The site on this ficolin-1-A-like protein from Saccostrea mixes aromatic and aliphatic side chains with polar loops and an exposed strand edge. A binder has to cover that greasy surface while giving a partner to any polar group it buries. All structures and outcomes here come from comparing predicted complexes, and none is measured.

Target sequence: MDGQHVKVYCSFEGNFAWTVFQRMLSGSEDFSRPWGDYVKGFGDLSQEFWLGSEILHLLTTSGNSVLRVDMVDHYGRTTYAEYSTFLIANASNNYTITALGYSGNAGDGEGASWDTWTQITKYLRRSEMKVRRNNS

Starting binder, a 79-residue minibinder: MKKKPNLFEALILLIFGPAKVAKAKNQEEQKKVFRKIMEKNGFEEIEPKSDDILLSYEKGGFIITYKKDLELSLRPRPQ

This is the structural model for those sequences.
Amino acid sequence: MDGQHVKVYCSFEGNFAWTVFQRMLSGSEDFSRPWGDYVKGFGDLSQEFWLGSEILHLLTTSGNSVLRVDMVDHYGRTTYAEYSTFLIANASNNYTITALGYSGNAGDGEGASWDTWTQITKYLRRSEMKVRRNNS
Amino acid sequence: MKKKPNLFEALILLIFGPAKVAKAKNQEEQKKVFRKIMEKNGFEEIEPKSDDILLSYEKGGFIITYKKDLELSLRPRPQ
Repeated sequence: MDGQHVKVYCSFEGNFAWTVFQRMLSGSEDFSRPWGDYVKGFGDLSQEFWLGSEILHLLTTSGNSVLRVDMVDHYGRTTYAEYSTFLIANASNNYTITALGYSGNAGDGEGASWDTWTQITKYLRRSEMKVRRNNS
Repeated sequence: MKKKPNLFEALILLIFGPAKVAKAKNQEEQKKVFRKIMEKNGFEEIEPKSDDILLSYEKGGFIITYKKDLELSLRPRPQ
């Protein structure tokens, strides 16, 4: 319904158009936000932002979506993960996130490992989280 | 100073934590790796709420579950 008035940032990558729902570039945006801000979205689409869990629900509820996340640590090392199925439930179901069908290079022993709070809070320099429709 | 993780941080852990799990050779090894990651990050194991959930963990109201075939869920903590 109201998705027609929702502004989004799109990125073309790997022959696909991605809707970006999270971006961190320098850490100027504070991601330590209350739950209501995560539901509604916050930040600046041209810079650093979180699109909003409600918008993400609407984007992923009409069909199967692919998730991709790209990370850069403060040494410039890059890591990515994709999930062939990505869903975010509605408000009644607490916006529960489901992911399935992992692929990526994080498990290959290359680049930074993002499997601890310490790695995430201390060494993350850039991130981008994005979704696309799975056309298969 | 810093308190419990926010949704952004919890989502990163959900997305990238299982990378090592995916490399394990079978489901039992995947469960061992998953447990290690959750416990390393201060999550506590809780009772699975349905028969299709293999492992369930909680920290600060966030619940992360692991099902077969590396299907993962994150329930953010609503108030």

The binder lays its first helix across the site and pairs its third strand with a target strand. Each step modifies the parent, meaning the best design so far.

## Step 1: Leu74Gln

Leu74, in the binder's third strand, rests against target Ile97 and forms a backbone hydrogen bond with it. With Leu74Gln, predicted binding is much weaker, and no reliable docking emerges. Glutamine has the same backbone groups, so the likely problem is a polar amide replacing a hydrophobic contact.

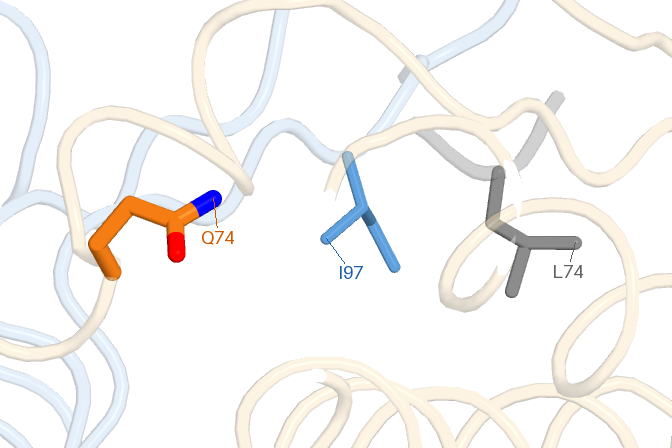
Leu74Gln laid onto the parent's pose beside Ile97, with the old side chain gray, the new one orange and the target blue. The close-ups each come from a single predicted structure, whose polar contacts are dashed; the text goes by what most predictions agree on, which may be fewer bonds.

## Step 2: Lys40Glu/Leu72Lys/Leu74Gln

Binder Lys40, in the second helix, touches target Thr116. Leu72 contacts target Tyr83 and pairs with the Ala99 backbone, while Leu74 pairs with Ile97. The combination is predicted to be very damaging and yields no trustworthy arrangement. Leu74Gln does that alone, so the other replacements cannot be judged.

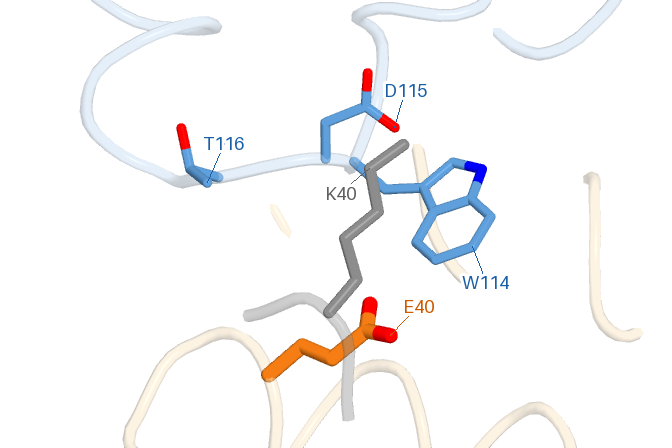
Lys40Glu with target Trp114, Asp115 and Thr116.

## Step 3: Phe8Ser/Glu9Arg/Pro76Leu

In the binder's first helix, Phe8 sits among target Gln22, Met24, Phe31, Tyr38, Leu124 and Met129, and Glu9 meets Trp117 and Ile120. Binder Pro76 lies against target Trp35 and Tyr95. These replacements are predicted to destabilize the complex severely, leaving its geometry uncertain. Losing the enclosed phenyl ring is a plausible cause, though it is not isolated here.

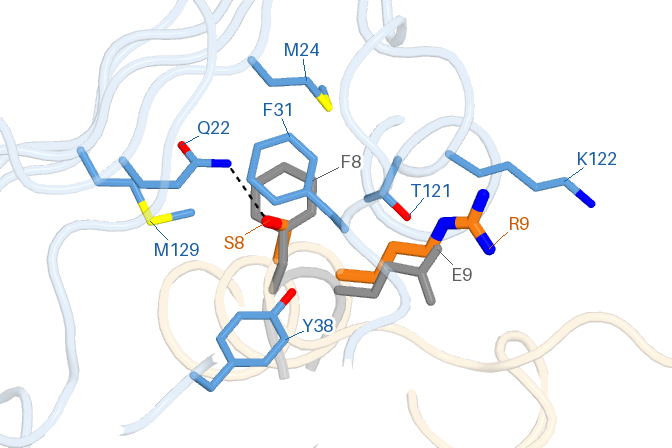
Phe8Ser/Glu9Arg with target residues including Phe31, Tyr38 and Met129.

## Step 4: Ala22Ser

Ala22, in the binder's first helix, touches target Tyr102. Ala22Ser is predicted to be tolerated, with no clear gain, so the parent stays. Serine keeps the contact, probably because it is nearly as small, although a few contacts elsewhere drop away.

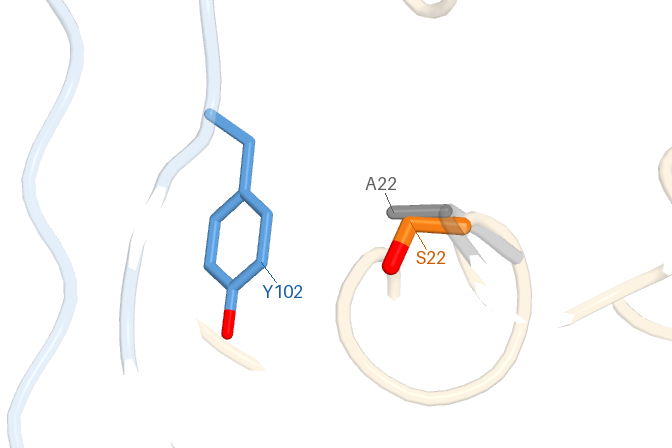
Ala22Ser beside target Tyr102.

## Step 5: Lys3Arg

Lys3, in the binder's N-terminal loop, only grazes target Ser32. With Lys3Arg, predicted binding is stronger, and this variant becomes the parent. The arginine lies against target Trp117, and binder Lys59 also reaches that ring as Phe43 withdraws. A flat, positively charged guanidinium group suits an indole face, which may explain the gain.

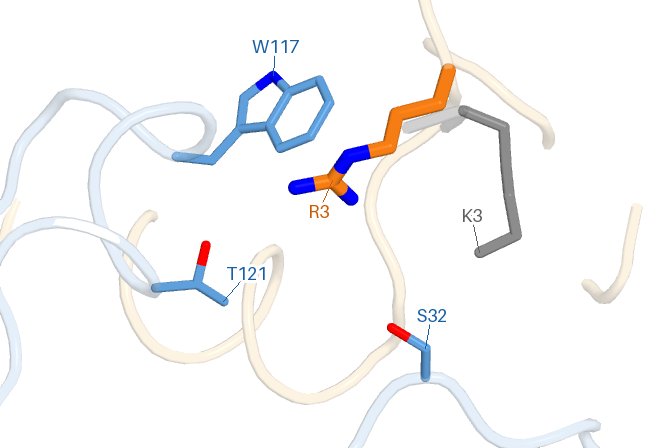
Lys3Arg with target Ser32, Trp117 and Thr121.

## Step 6: Leu7Glu

Leu7 begins the binder's first helix, against target Tyr38 and Trp50. Leu7Glu is predicted to be highly damaging. The glutamate finds no lasting contact, the binder shifts, and its Phe8, Ile12 and Leu13 each lose a partner. The cost of taking a carboxylate out of water between aromatic rings is the probable reason.

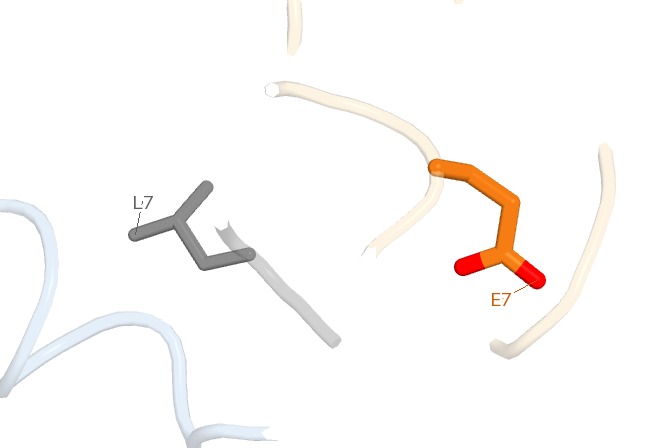
Leu7Glu with the parent laid onto the variant's pose, and no target residue near enough to draw.

## Step 7: Ile37Met

Ile37, in the binder's second helix, is at the limit of contact with target Asp115. Ile37Met leaves predicted binding essentially unchanged and is not carried forward. Methionine does reach the aspartate, but a nonpolar chain presumably gains little from a charged neighbor.

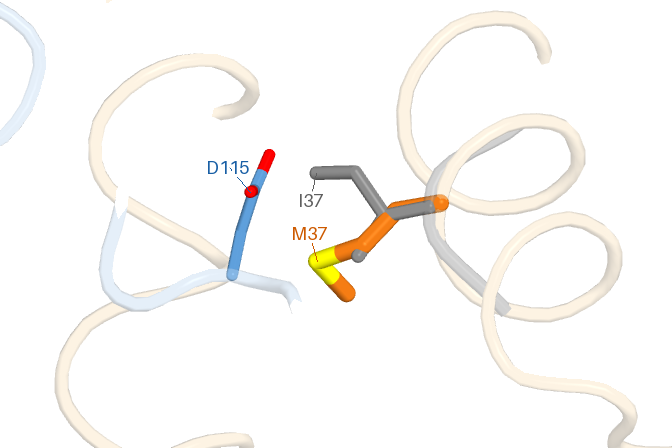
Ile37Met beside target Asp115.

## Step 8: Phe8Gly

In this parent, binder Phe8 is enclosed by target Gln22, Phe31, Tyr38, Leu124 and Met129. Predicted binding is far weaker with Phe8Gly. Glycine merely brushes target Trp117, and neighboring contacts rearrange, with binder Ile12 losing target Met71. Removing the ring probably empties a pocket, and glycine may also loosen the helix.

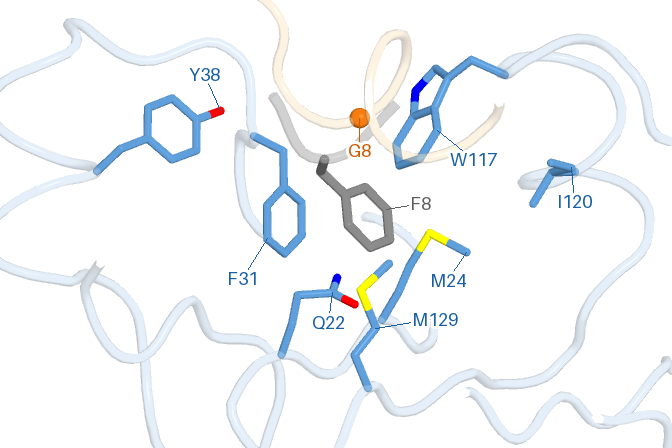
Phe8Gly with target residues including Gln22, Phe31, Tyr38 and Met129.

## Step 9: Ser73Gln

Ser73, in the binder's pairing strand, scarcely reaches target Thr96, Ile97 and Thr98. Ser73Gln is predicted to be advantageous and joins Arg3 in the parent. Glutamine contacts both threonines and hydrogen bonds to Thr98. Its length and amide seem well matched to this polar face of the target strand.

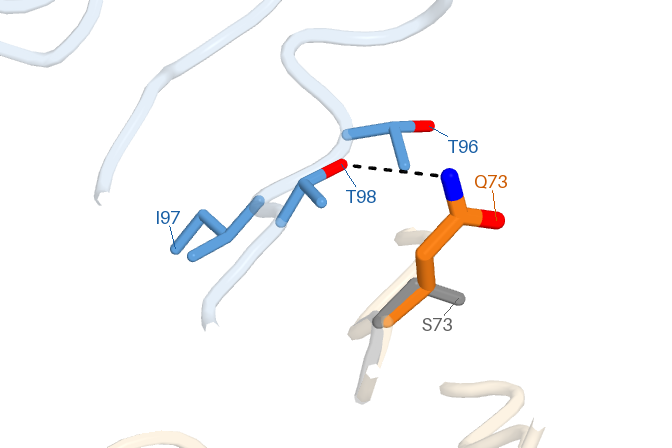
Ser73Gln with target Thr96, Ile97 and Thr98.

## Step 10: Asn6Leu/Ile15Trp/Phe43Val

Binder Asn6 hydrogen bonds to the backbone of target Phe31. Ile15, midway along the first helix, nestles against target Leu67, Val69 and Tyr83, while the loop residue Phe43 skims Trp117. The trio is predicted to destabilize the complex greatly, with no dependable placement of the binder. A lost polar contact, an oversized indole or a disturbed loop could each contribute.

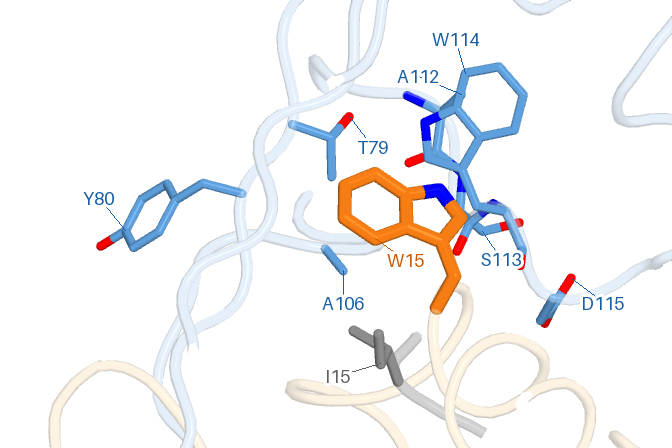
Ile15Trp laid onto the parent's pose, with target residues including Thr79, Tyr80 and Trp114.

## Step 11: Leu72Met/Gln73Val/Pro76Ala

Along the binder's third strand, Leu72 touches target Tyr83 and pairs with Ala99, Gln73 meets Thr96 and Thr98, and Pro76 rests on Trp35. Predicted binding is weaker for this variant. Backbone pairing and the Trp35 contact survive, but methionine misses Tyr83, and valine touches only Thr98, without a hydrogen bond. These losses probably add up, though their shares are unknown.

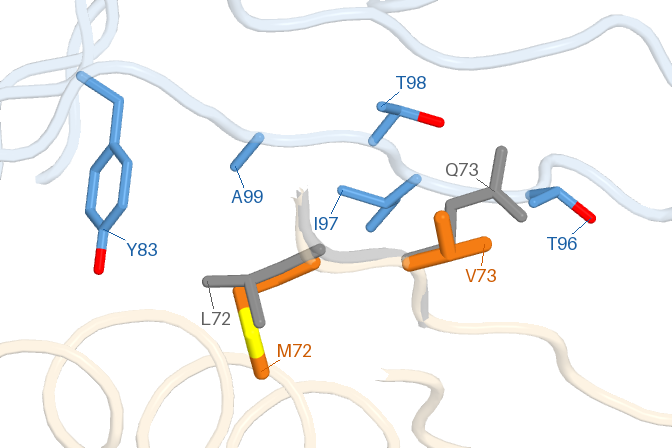
Leu72Met/Gln73Val with target Tyr83 and Thr96 through Ala99.

## Step 12: Phe43Ile

Phe43, in the loop after the binder's second helix, makes only glancing contact with target Trp117. Phe43Ile is predicted to be severely damaging, and the model cannot place the binder with confidence. Interface contacts do not explain this. The ring may support the binder's own fold, which could also apply to Phe43Val in step 10.

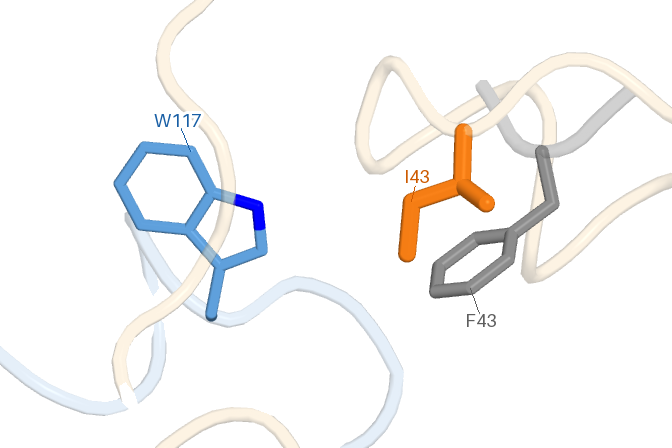
Phe43Ile near target Trp117.

## Step 13: Ile15Ala

Binder Ile15 fills the space beside target Leu67, Val69 and Tyr83, and its backbone hydrogen bonds to Tyr83. Ile15Ala makes predicted binding much weaker. Alanine touches target Val69 and Met71 but loses Leu67 and Tyr83, including the hydrogen bond. A methyl group seems too small to seat the helix properly, despite some new contacts elsewhere.

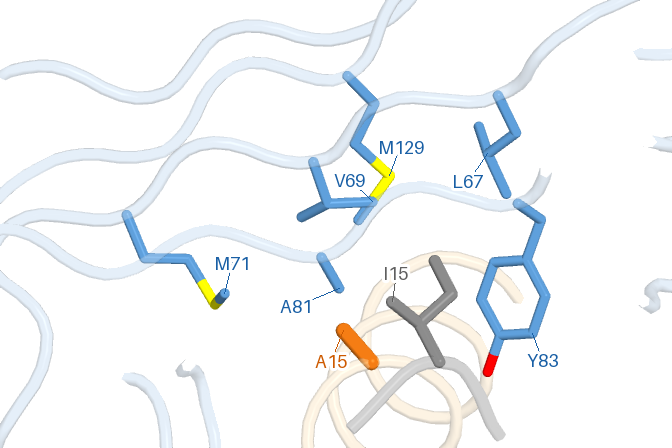
Ile15Ala with target residues including Leu67, Val69, Met71 and Tyr83.

## Step 14: Arg3Met

Binder Arg3 lies against target Trp117. Arg3Met is predicted to destabilize the complex substantially. Methionine hardly reaches the ring, and a new hydrogen bond from binder Glu9 to target Thr121 does not compensate. Since lysine also misses Trp117, the guanidinium group probably matters more than length or charge alone.

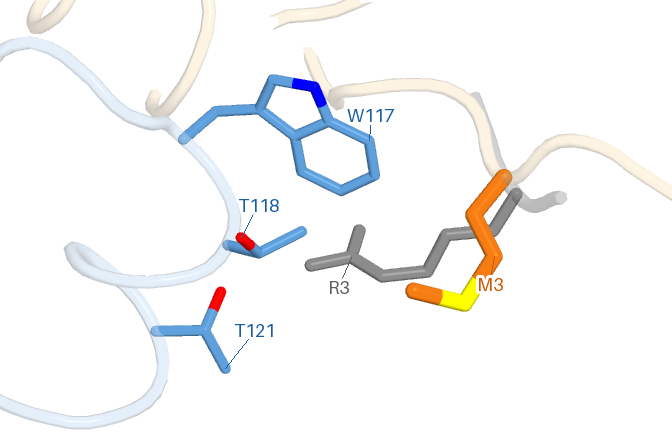
Arg3Met with target Trp117, Thr118 and Thr121.

## Step 15: Lys4Met/Phe8Tyr/Gln73Ala

Binder Lys4 brushes target Trp117, Phe8 occupies its pocket, and Gln73 hydrogen bonds to target Thr98. Together the replacements give far weaker predicted binding. Met4 remains peripheral, and Tyr8 gains a hydrogen bond to target Ser127 but loses Met24 and Leu124. Ala73 gives up the Thr98 bond. Either an altered pocket fit or the shortened strand residue could be responsible.

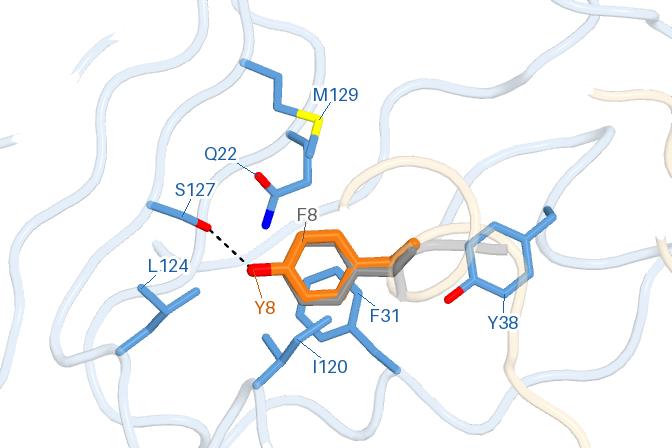
Phe8Tyr with target residues including Phe31, Tyr38, Ser127 and Met129.

## Step 16: Arg3Lys/Leu70Phe/Leu74Met

Binder Arg3 contacts target Trp117, Leu70 sits at the fringe of Ala99 and Leu100, and Leu74 lies on Ile97. This set is predicted to be very damaging. Lys3 holds no consistent contact, Phe70 stays marginal, and Met74 keeps the backbone bond to Ile97 without the side-chain packing. The losses at positions 3 and 74 both fit earlier steps, but cannot be separated.

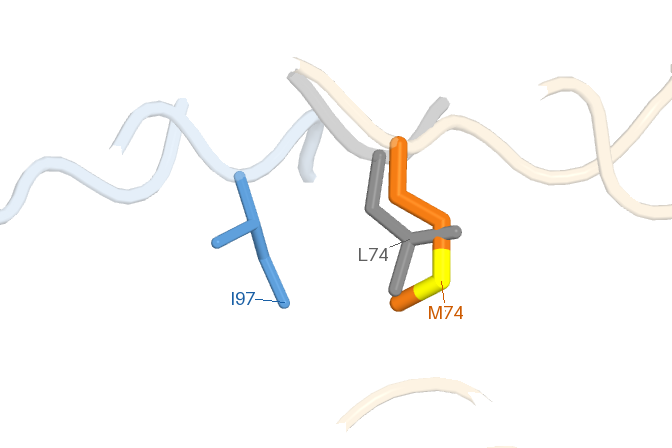
Leu74Met beside target Ile97.

## Step 17: Ile12Leu/Ile15Val/Pro18Leu

In the binder's first helix, Ile12 meets target Met71, Ile120 and Met129, Ile15 meets Leu67, Val69 and Tyr83, and Pro18 just reaches Tyr83. The combination is predicted to stabilize the complex and becomes the parent.

Leu12 keeps the same partners, Val15 retains Leu67 and Tyr83 along with the backbone hydrogen bond, and Leu18 makes no regular target contact. Binder Asn6 gains a hydrogen bond to target Tyr38 and Leu11 reaches Phe21, while Phe16 loses Val69 and Ala81. The helix may settle better, perhaps helped by losing a proline, but no single replacement can take the credit.

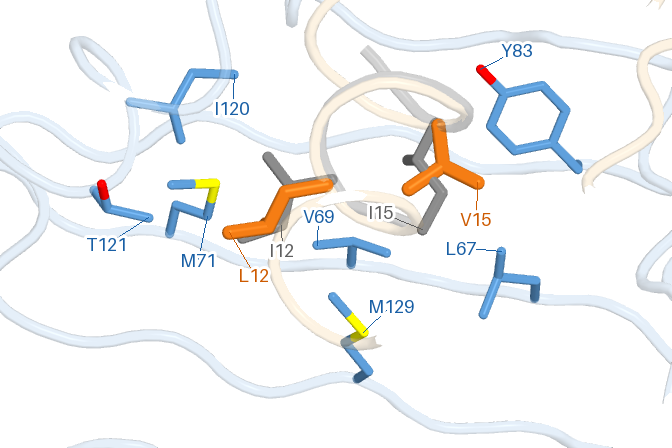
Ile12Leu/Ile15Val with target residues including Leu67, Met71, Tyr83 and Met129.

## Step 18: Ile37Leu

Binder Ile37 now rests against target Asp115. With Ile37Leu, predicted binding is much weaker, so the parent stays. Leucine keeps that contact, while binder Val15 trades target Leu67 for Val69 and Lys20 loses Gly107. These shifts hardly explain so large an effect. Methionine is tolerated in an earlier parent, so leucine's particular shape may disturb packing within the binder.

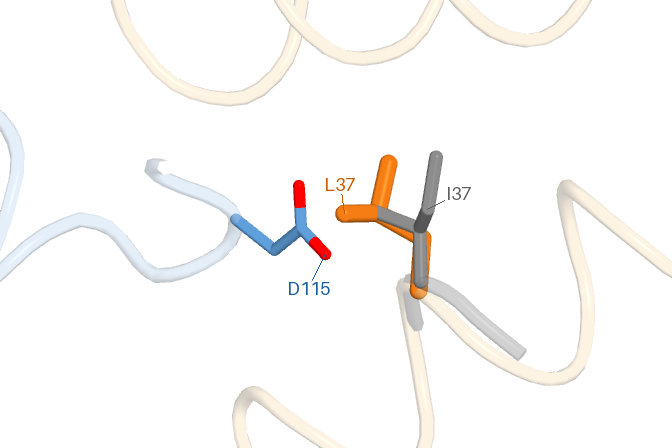
Ile37Leu beside target Asp115.

## What the predictions favor

The best design comes from step 17 and carries Lys3Arg/Ile12Leu/Ile15Val/Pro18Leu/Ser73Gln. Its predicted binding is far stronger than that of the starting binder, and its interface is modelled with confidence.

Final sequence: MKRKPNLFEALLLLVFGLAKVAKAKNQEEQKKVFRKIMEKNGFEEIEPKSDDILLSYEKGGFIITYKKDLELQLRPRPQ

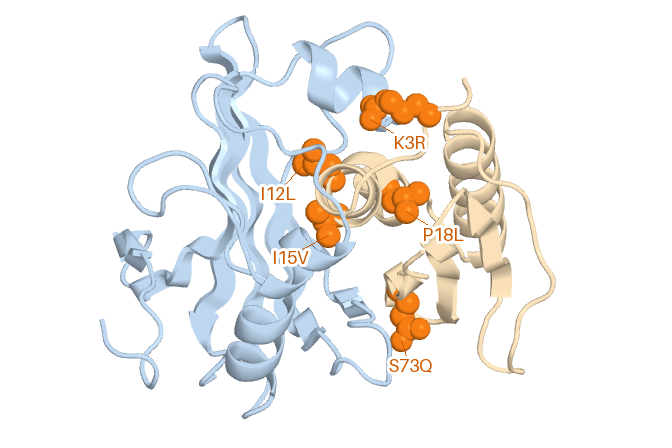
The final complex, with the target pale blue, the binder pale orange and side chains that differ from the start as orange spheres.

The predictions favor a hydrophobic face on the binder's first helix. Leu7 covers target Tyr38 and Trp50, and Phe8 fills the pocket around Phe31 and Met129. Positions 12 and 15 suit medium aliphatic side chains, with leucine and valine working in combination. Binder Leu11 and Phe16 extend this face, though neither is varied.

On the binder's pairing strand, the models favor leucine at 74 against target Ile97 and glutamine at 73 toward Thr96 and Thr98. At the rim, they favor arginine at 3 against target Trp117. Binder Lys20, Lys23 and Lys40 form modelled salt bridges with target Asp115 or Asp108, but their individual value is untested.

The predictions argue against a carboxylate at binder position 7, a polar amide at 74, tiny side chains at 8 or 15, and methionine or lysine at 3. They also favor keeping Phe43 and avoiding leucine at 37, even though those positions make little contact with the target.